Mutations in a minibinder against an LpdD-like chaperone-like domain

An exposed strand edge poses a double chemical problem: its backbone needs hydrogen-bond partners to replace water, and the side chains beside it need a surface of matching shape and polarity. Such a site on the LpdD-like chaperone-like domain-containing protein from Methanosarcinales was the target of a 66-residue minibinder. All structures and effects on binding described here were computed, and none was measured.

Target sequence: MNLPILTKLTSRGELVLEHRNIGDDIIVTLTGGDGHVGAVAVGHYDNTGGHASSSVITLPSHRDDAIALDAARKITSATHNTTILTAGIHFPDITNEEIREVLSKADELINDLIRALEEA

Starting binder: RYTIYEIIFDEDGNVIKTIRKESDDDSVFEVLEILSIIVTEDALYLLVRKLYEGKTRYAIIRIDLN

In the starting model, binder residues 27 to 31 paired with the target backbone at S54, V56 and T58. Nonpolar binder side chains covered the target's V40, V42, I57 and I84, and binder D26 formed a salt bridge with target R73. Every mutation was made in the binder, and each mutant was compared with the parent sequence, meaning the best design up to that point.

The mutant combining D24->V, D25->T and F29->I was predicted to bind about as well as the parent sequence and was not kept. In the binder's loop, V24 retained a backbone hydrogen bond to target H51, and position 25 still only grazed target S53 and S54. On the pairing strand, I29 preserved the backbone bonds to target V56 and T58 but lost the phenylalanine's contact with target I57.

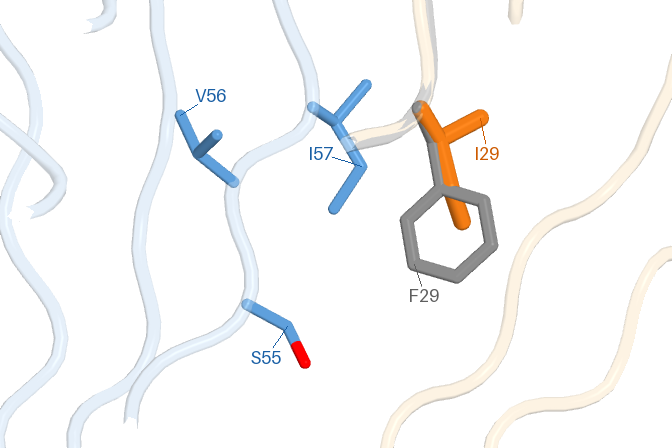
F29->I beside target S55, V56 and I57, with the old side chain in gray, the new one in orange and target residues in blue. The close-ups each come from a single predicted structure, whose polar contacts are dashed; only those that persist from model to model count as bonds in the text.

With E33->D, I34->V and L65->F, predicted affinity fell. Binder E33 and I34 had made only glancing contacts, whereas L65 had rested against target I84 and hydrogen-bonded to target T82 through the backbone. The mutant could not be placed reliably on the target, so the loss could not be traced to any one mutation.

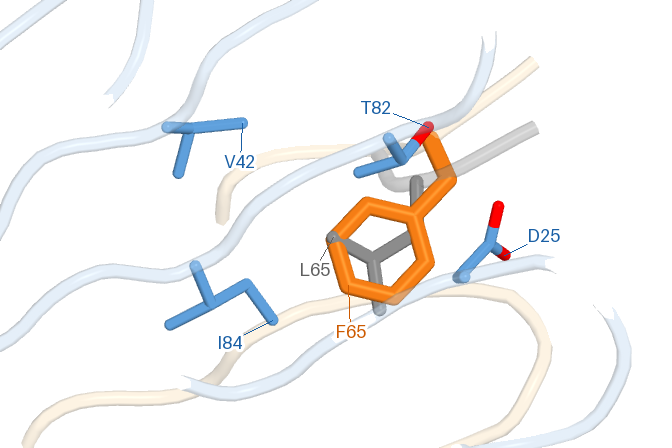
L65->F with target D25, V42, T82 and I84.

D25->K left predicted affinity essentially unchanged. Like the aspartate, the lysine only brushed target S53 and S54, which suggested that charge mattered little at this peripheral loop position.

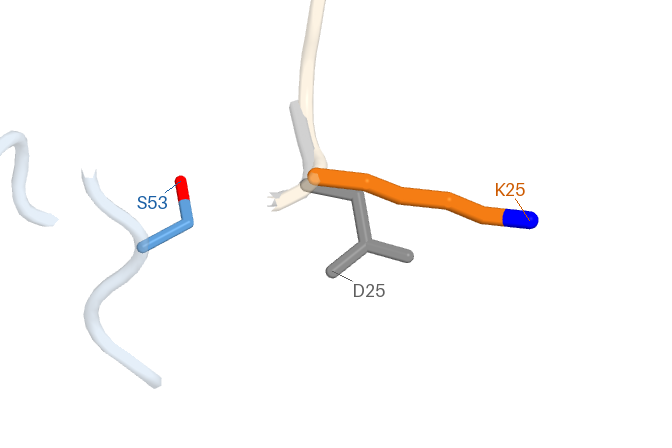
D25->K beside target S53.

V28->M made no appreciable difference to predicted binding. On the pairing strand, valine had touched target V56, and the longer methionine also reached target T58 and D65. The wider contact brought no evident benefit, and valine stayed.

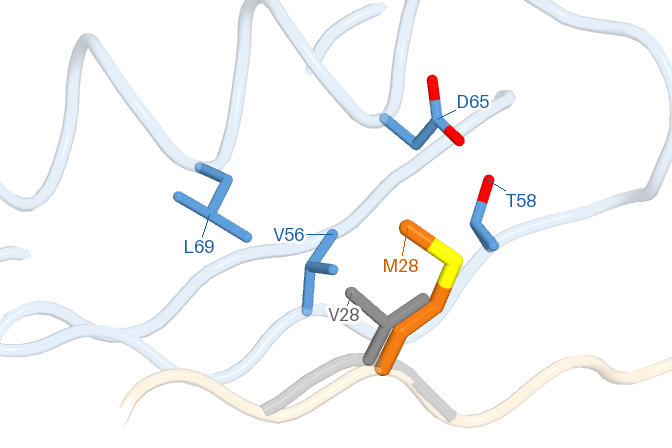
V28->M with target V56, T58, D65 and L69.

Predicted affinity held steady after R1->G. The terminal arginine had scarcely reached target D46, and glycine made no consistent contact, so there was probably little to lose.

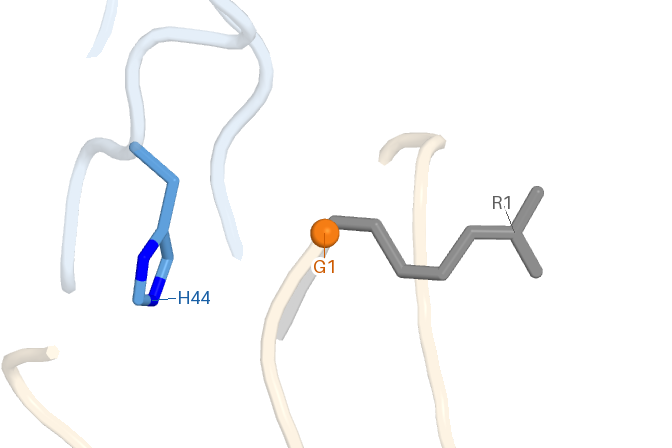
R1->G near target H44.

The mutant carrying S23->T, V31->M and E33->T was predicted to bind worse. Binder V31, just past the pairing strand, had leaned on target I57 and shared a backbone hydrogen bond with target T58, while the other two residues lay at the fringe. Methionine may have fitted poorly in place of the compact valine, but no dependable bound structure was obtained and the mutations were not separated.

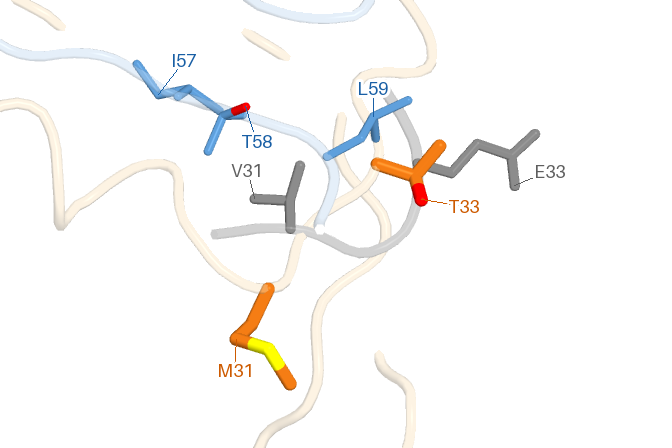
V31->M and E33->T, laid onto the earlier design's pose, with target I57, T58 and L59.

F29->I on its own was predicted to improve binding greatly, and this mutant became the parent sequence. Isoleucine kept both the backbone bonds to target V56 and T58 and the side-chain contact with target I57, so the contacts alone did not explain the gain. Beta-branched residues favor extended backbones, and isoleucine may have steadied the pairing strand. The earlier neutral result suggested that D24->V, D25->T or both had offset this benefit.

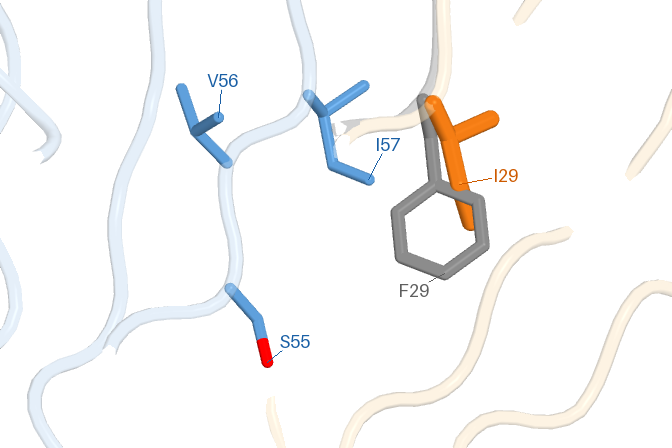
F29->I with target S55, V56 and I57.

After E30->Y, predicted affinity was about the same. Glutamate had skimmed target T58 and P60, whereas the tyrosine lay against both, and binder I34 gained contact with target L59. Covering more of this edge apparently added little, and the mutation was not retained.

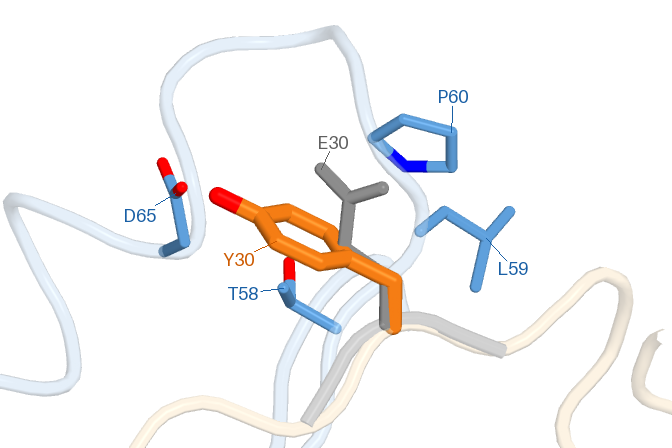
E30->Y with target T58, L59, P60 and D65.

Together, D24->Y, V28->I and E30->V were predicted to impair binding. Binder I28 reached target L69 as well as V56, and binder V30 settled against target P60, but position 24 lost its backbone hydrogen bond to target H51. That loss, or the removal of two acidic side chains, may have outweighed the added nonpolar contact.

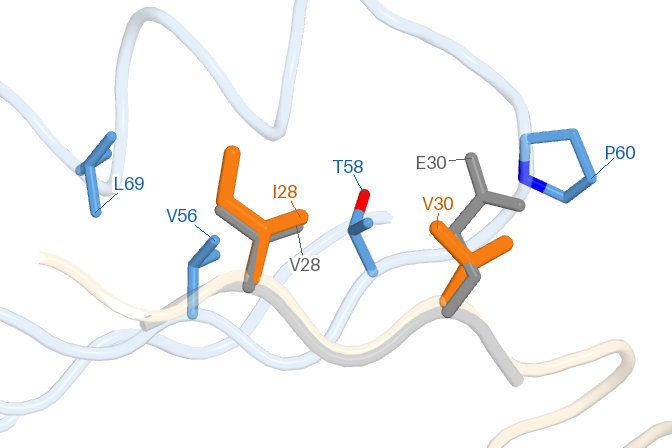
V28->I and E30->V with target V56, T58, P60 and L69.

Predicted affinity fell sharply with L65->K. The leucine, in the binder's C-terminal tail, had nestled against target V42, T82 and I84. Lysine kept the contact and backbone bond with T82 but left both nonpolar residues, forming a salt bridge with the target's D25, while binder I37 gained contact with target V40. The ion pair was probably poor compensation for uncovering a hydrophobic patch.

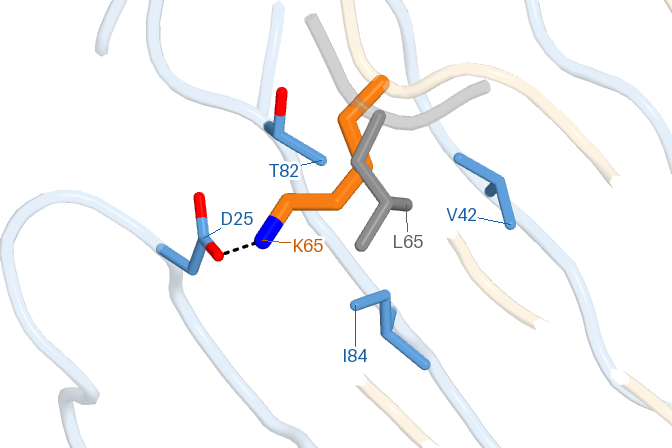
L65->K with target D25, V42, T82 and I84.

For the combination of D25->E, I29->R and E30->P, predicted affinity was lower. Binder R29 maintained the backbone pairing and the contact with target I57, and positions 25 and 30 stayed marginal. However, binder V28 came away from target V56, and binder D24 lay close to the like charge of target D46. Proline suits strands poorly and arginine brought charge to a nonpolar contact, so either could have contributed.

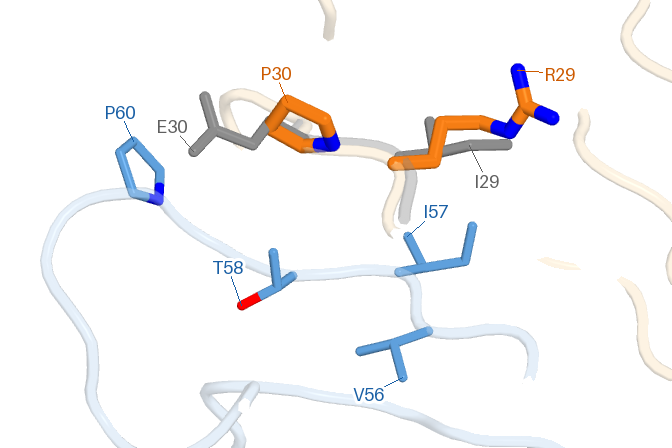
I29->R and E30->P with target V56, I57, T58 and P60.

Y2->H decreased predicted affinity. From the binder's first strand, tyrosine had spanned target H44 and S55, whereas histidine met only H44. The smaller, more polar ring seemed to cover this surface less well.

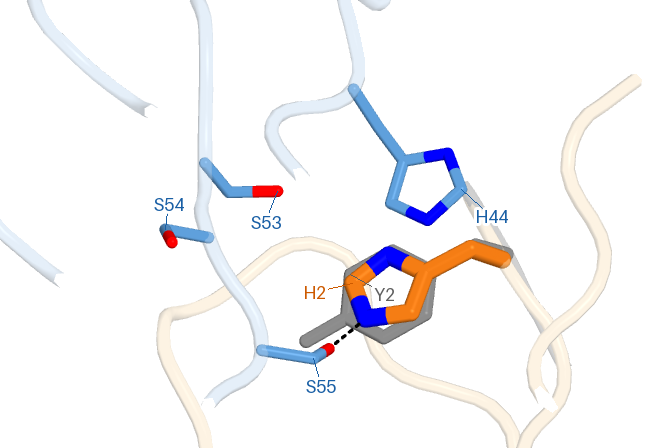
Y2->H with target H44, S53, S54 and S55.

The L46->I mutant was predicted to bind much like the parent sequence and was not kept. Either isomer, projecting from the binder's fifth strand, contacted target V40 and I57. New contacts from binder I37 to target V40 and from binder L44 to target I84 gave no clear advantage.

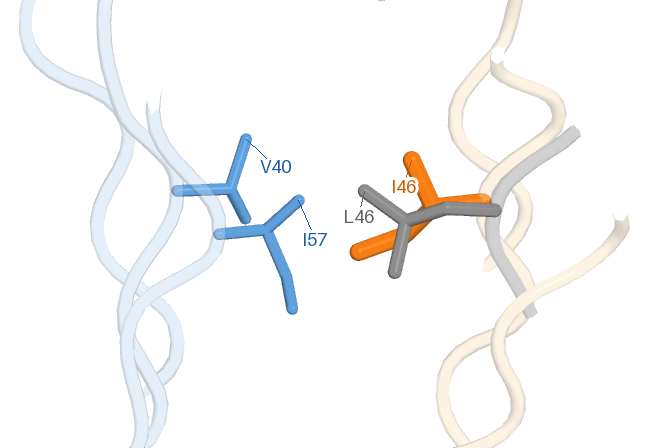
L46->I with target V40 and I57.

Predicted affinity rose with S27->I, which was carried into the parent sequence. The backbone bonds to target S54 and V56 persisted, yet position 27 lost its contact with target S55, as did binder V28 with target V56. The contacts therefore did not account for the gain. As at position 29, a beta-branched residue may have favored the conformation needed for pairing.

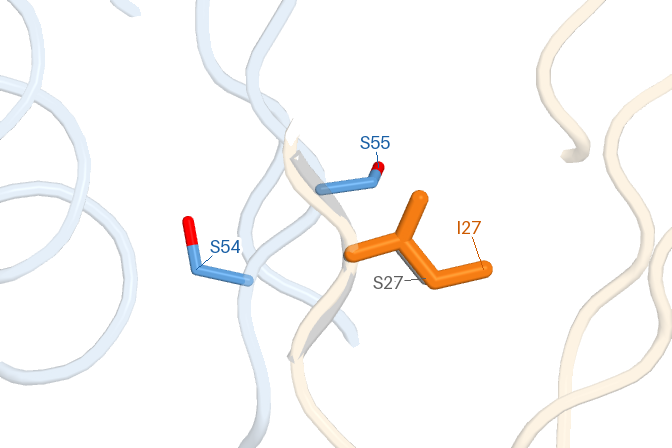
S27->I with target S54 and S55.

A mutant with R1->S, D24->Q and D64->H was predicted to bind far worse. Binder Q24 replaced a like-charge approach to target D46 with a hydrogen bond, and made backbone bonds to target S53 as well as H51. Positions 1 and 64 remained peripheral, while binder I27 and V28 gained contact with target S55 and V56, respectively. These seemingly favorable changes left the large loss unexplained.

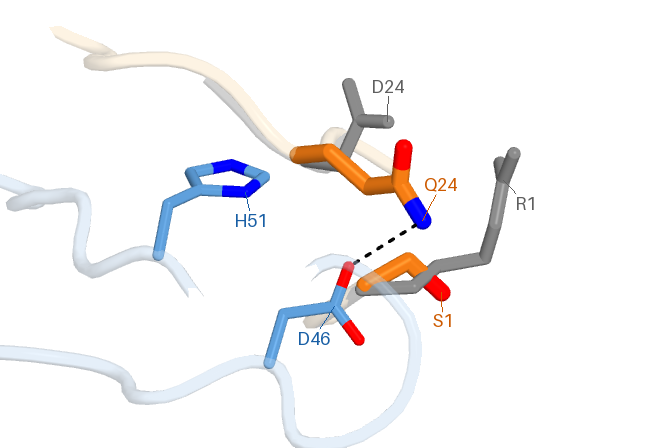
D24->Q and R1->S with target D46 and H51.

L46->M was predicted to impair binding. Methionine met the same target residues as leucine, V40 and I57, so no lost contact explained the result. Its flexible, unbranched chain may have been more costly to hold in place.

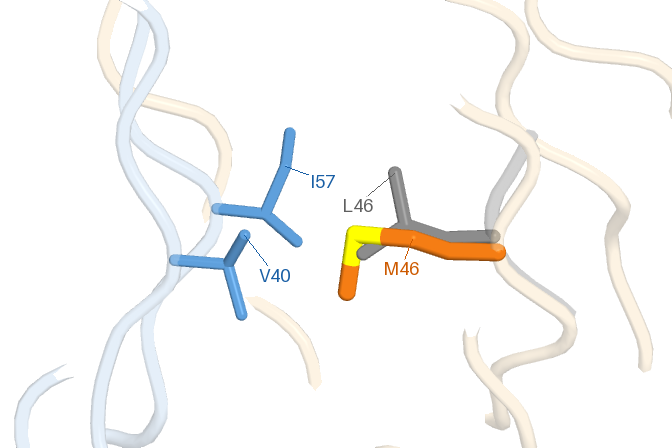
L46->M with target V40 and I57.

With I27->V, E30->K and L46->V, predicted affinity increased, and all three entered the parent sequence. Binder V27 kept the backbone pairing and picked up target S55, while K30 gave up target P60 and V46 touched target I57 but no longer V40. Elsewhere, binder V28, I34 and I37 gained contact with target V56, L59 and V40, respectively. The smaller valines may have let the surfaces settle together, although no single mutation could be credited.

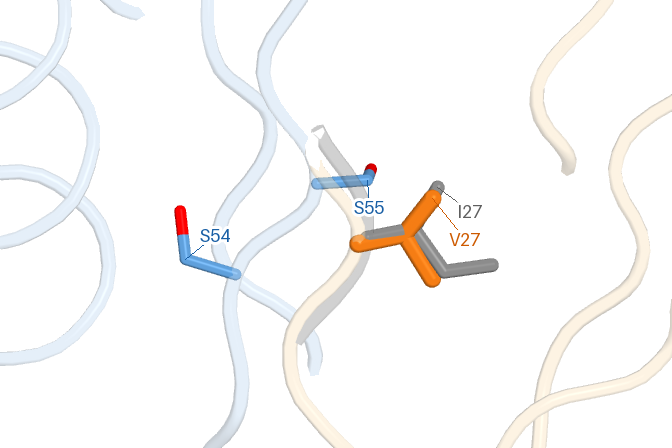
I27->V with target S54 and S55.

The best design overall differed from the start by S27->V, F29->I, E30->K and L46->V. It was predicted to bind far better than the starting binder, with a confidently modelled interface.

Final binder: RYTIYEIIFDEDGNVIKTIRKESDDDVVIKVLEILSIIVTEDALYVLVRKLYEGKTRYAIIRIDLN

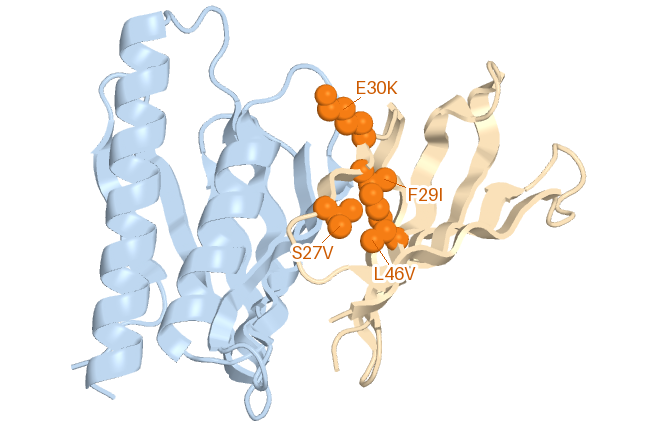
The final complex, with the target in pale blue, the binder in pale orange and side chains that differ from the start as orange spheres.

Overall, the predictions favored a binder strand paired with target S54, V56 and T58, carrying nonpolar, beta-branched side chains at positions 27 and 29. Around it, binder V31, V46, I61 and I63 covered target I57, and binder I34, I37, V39 and L44 extended the aliphatic surface. Position 46 accepted branched side chains, position 65 favored leucine against target V42 and I84, and position 2 favored tyrosine across target H44 and S55. Binder D26 supplied a salt bridge to target R73 but was never varied.

The predictions argued against lysine at binder position 65, histidine at 2 and methionine at 46, and less certainly against arginine at 29 or proline at 30. Larger side chains at 28 or 30 added contact without raising predicted affinity, so the preference appeared to be for a strand-forming edge backed by compact hydrophobic residues.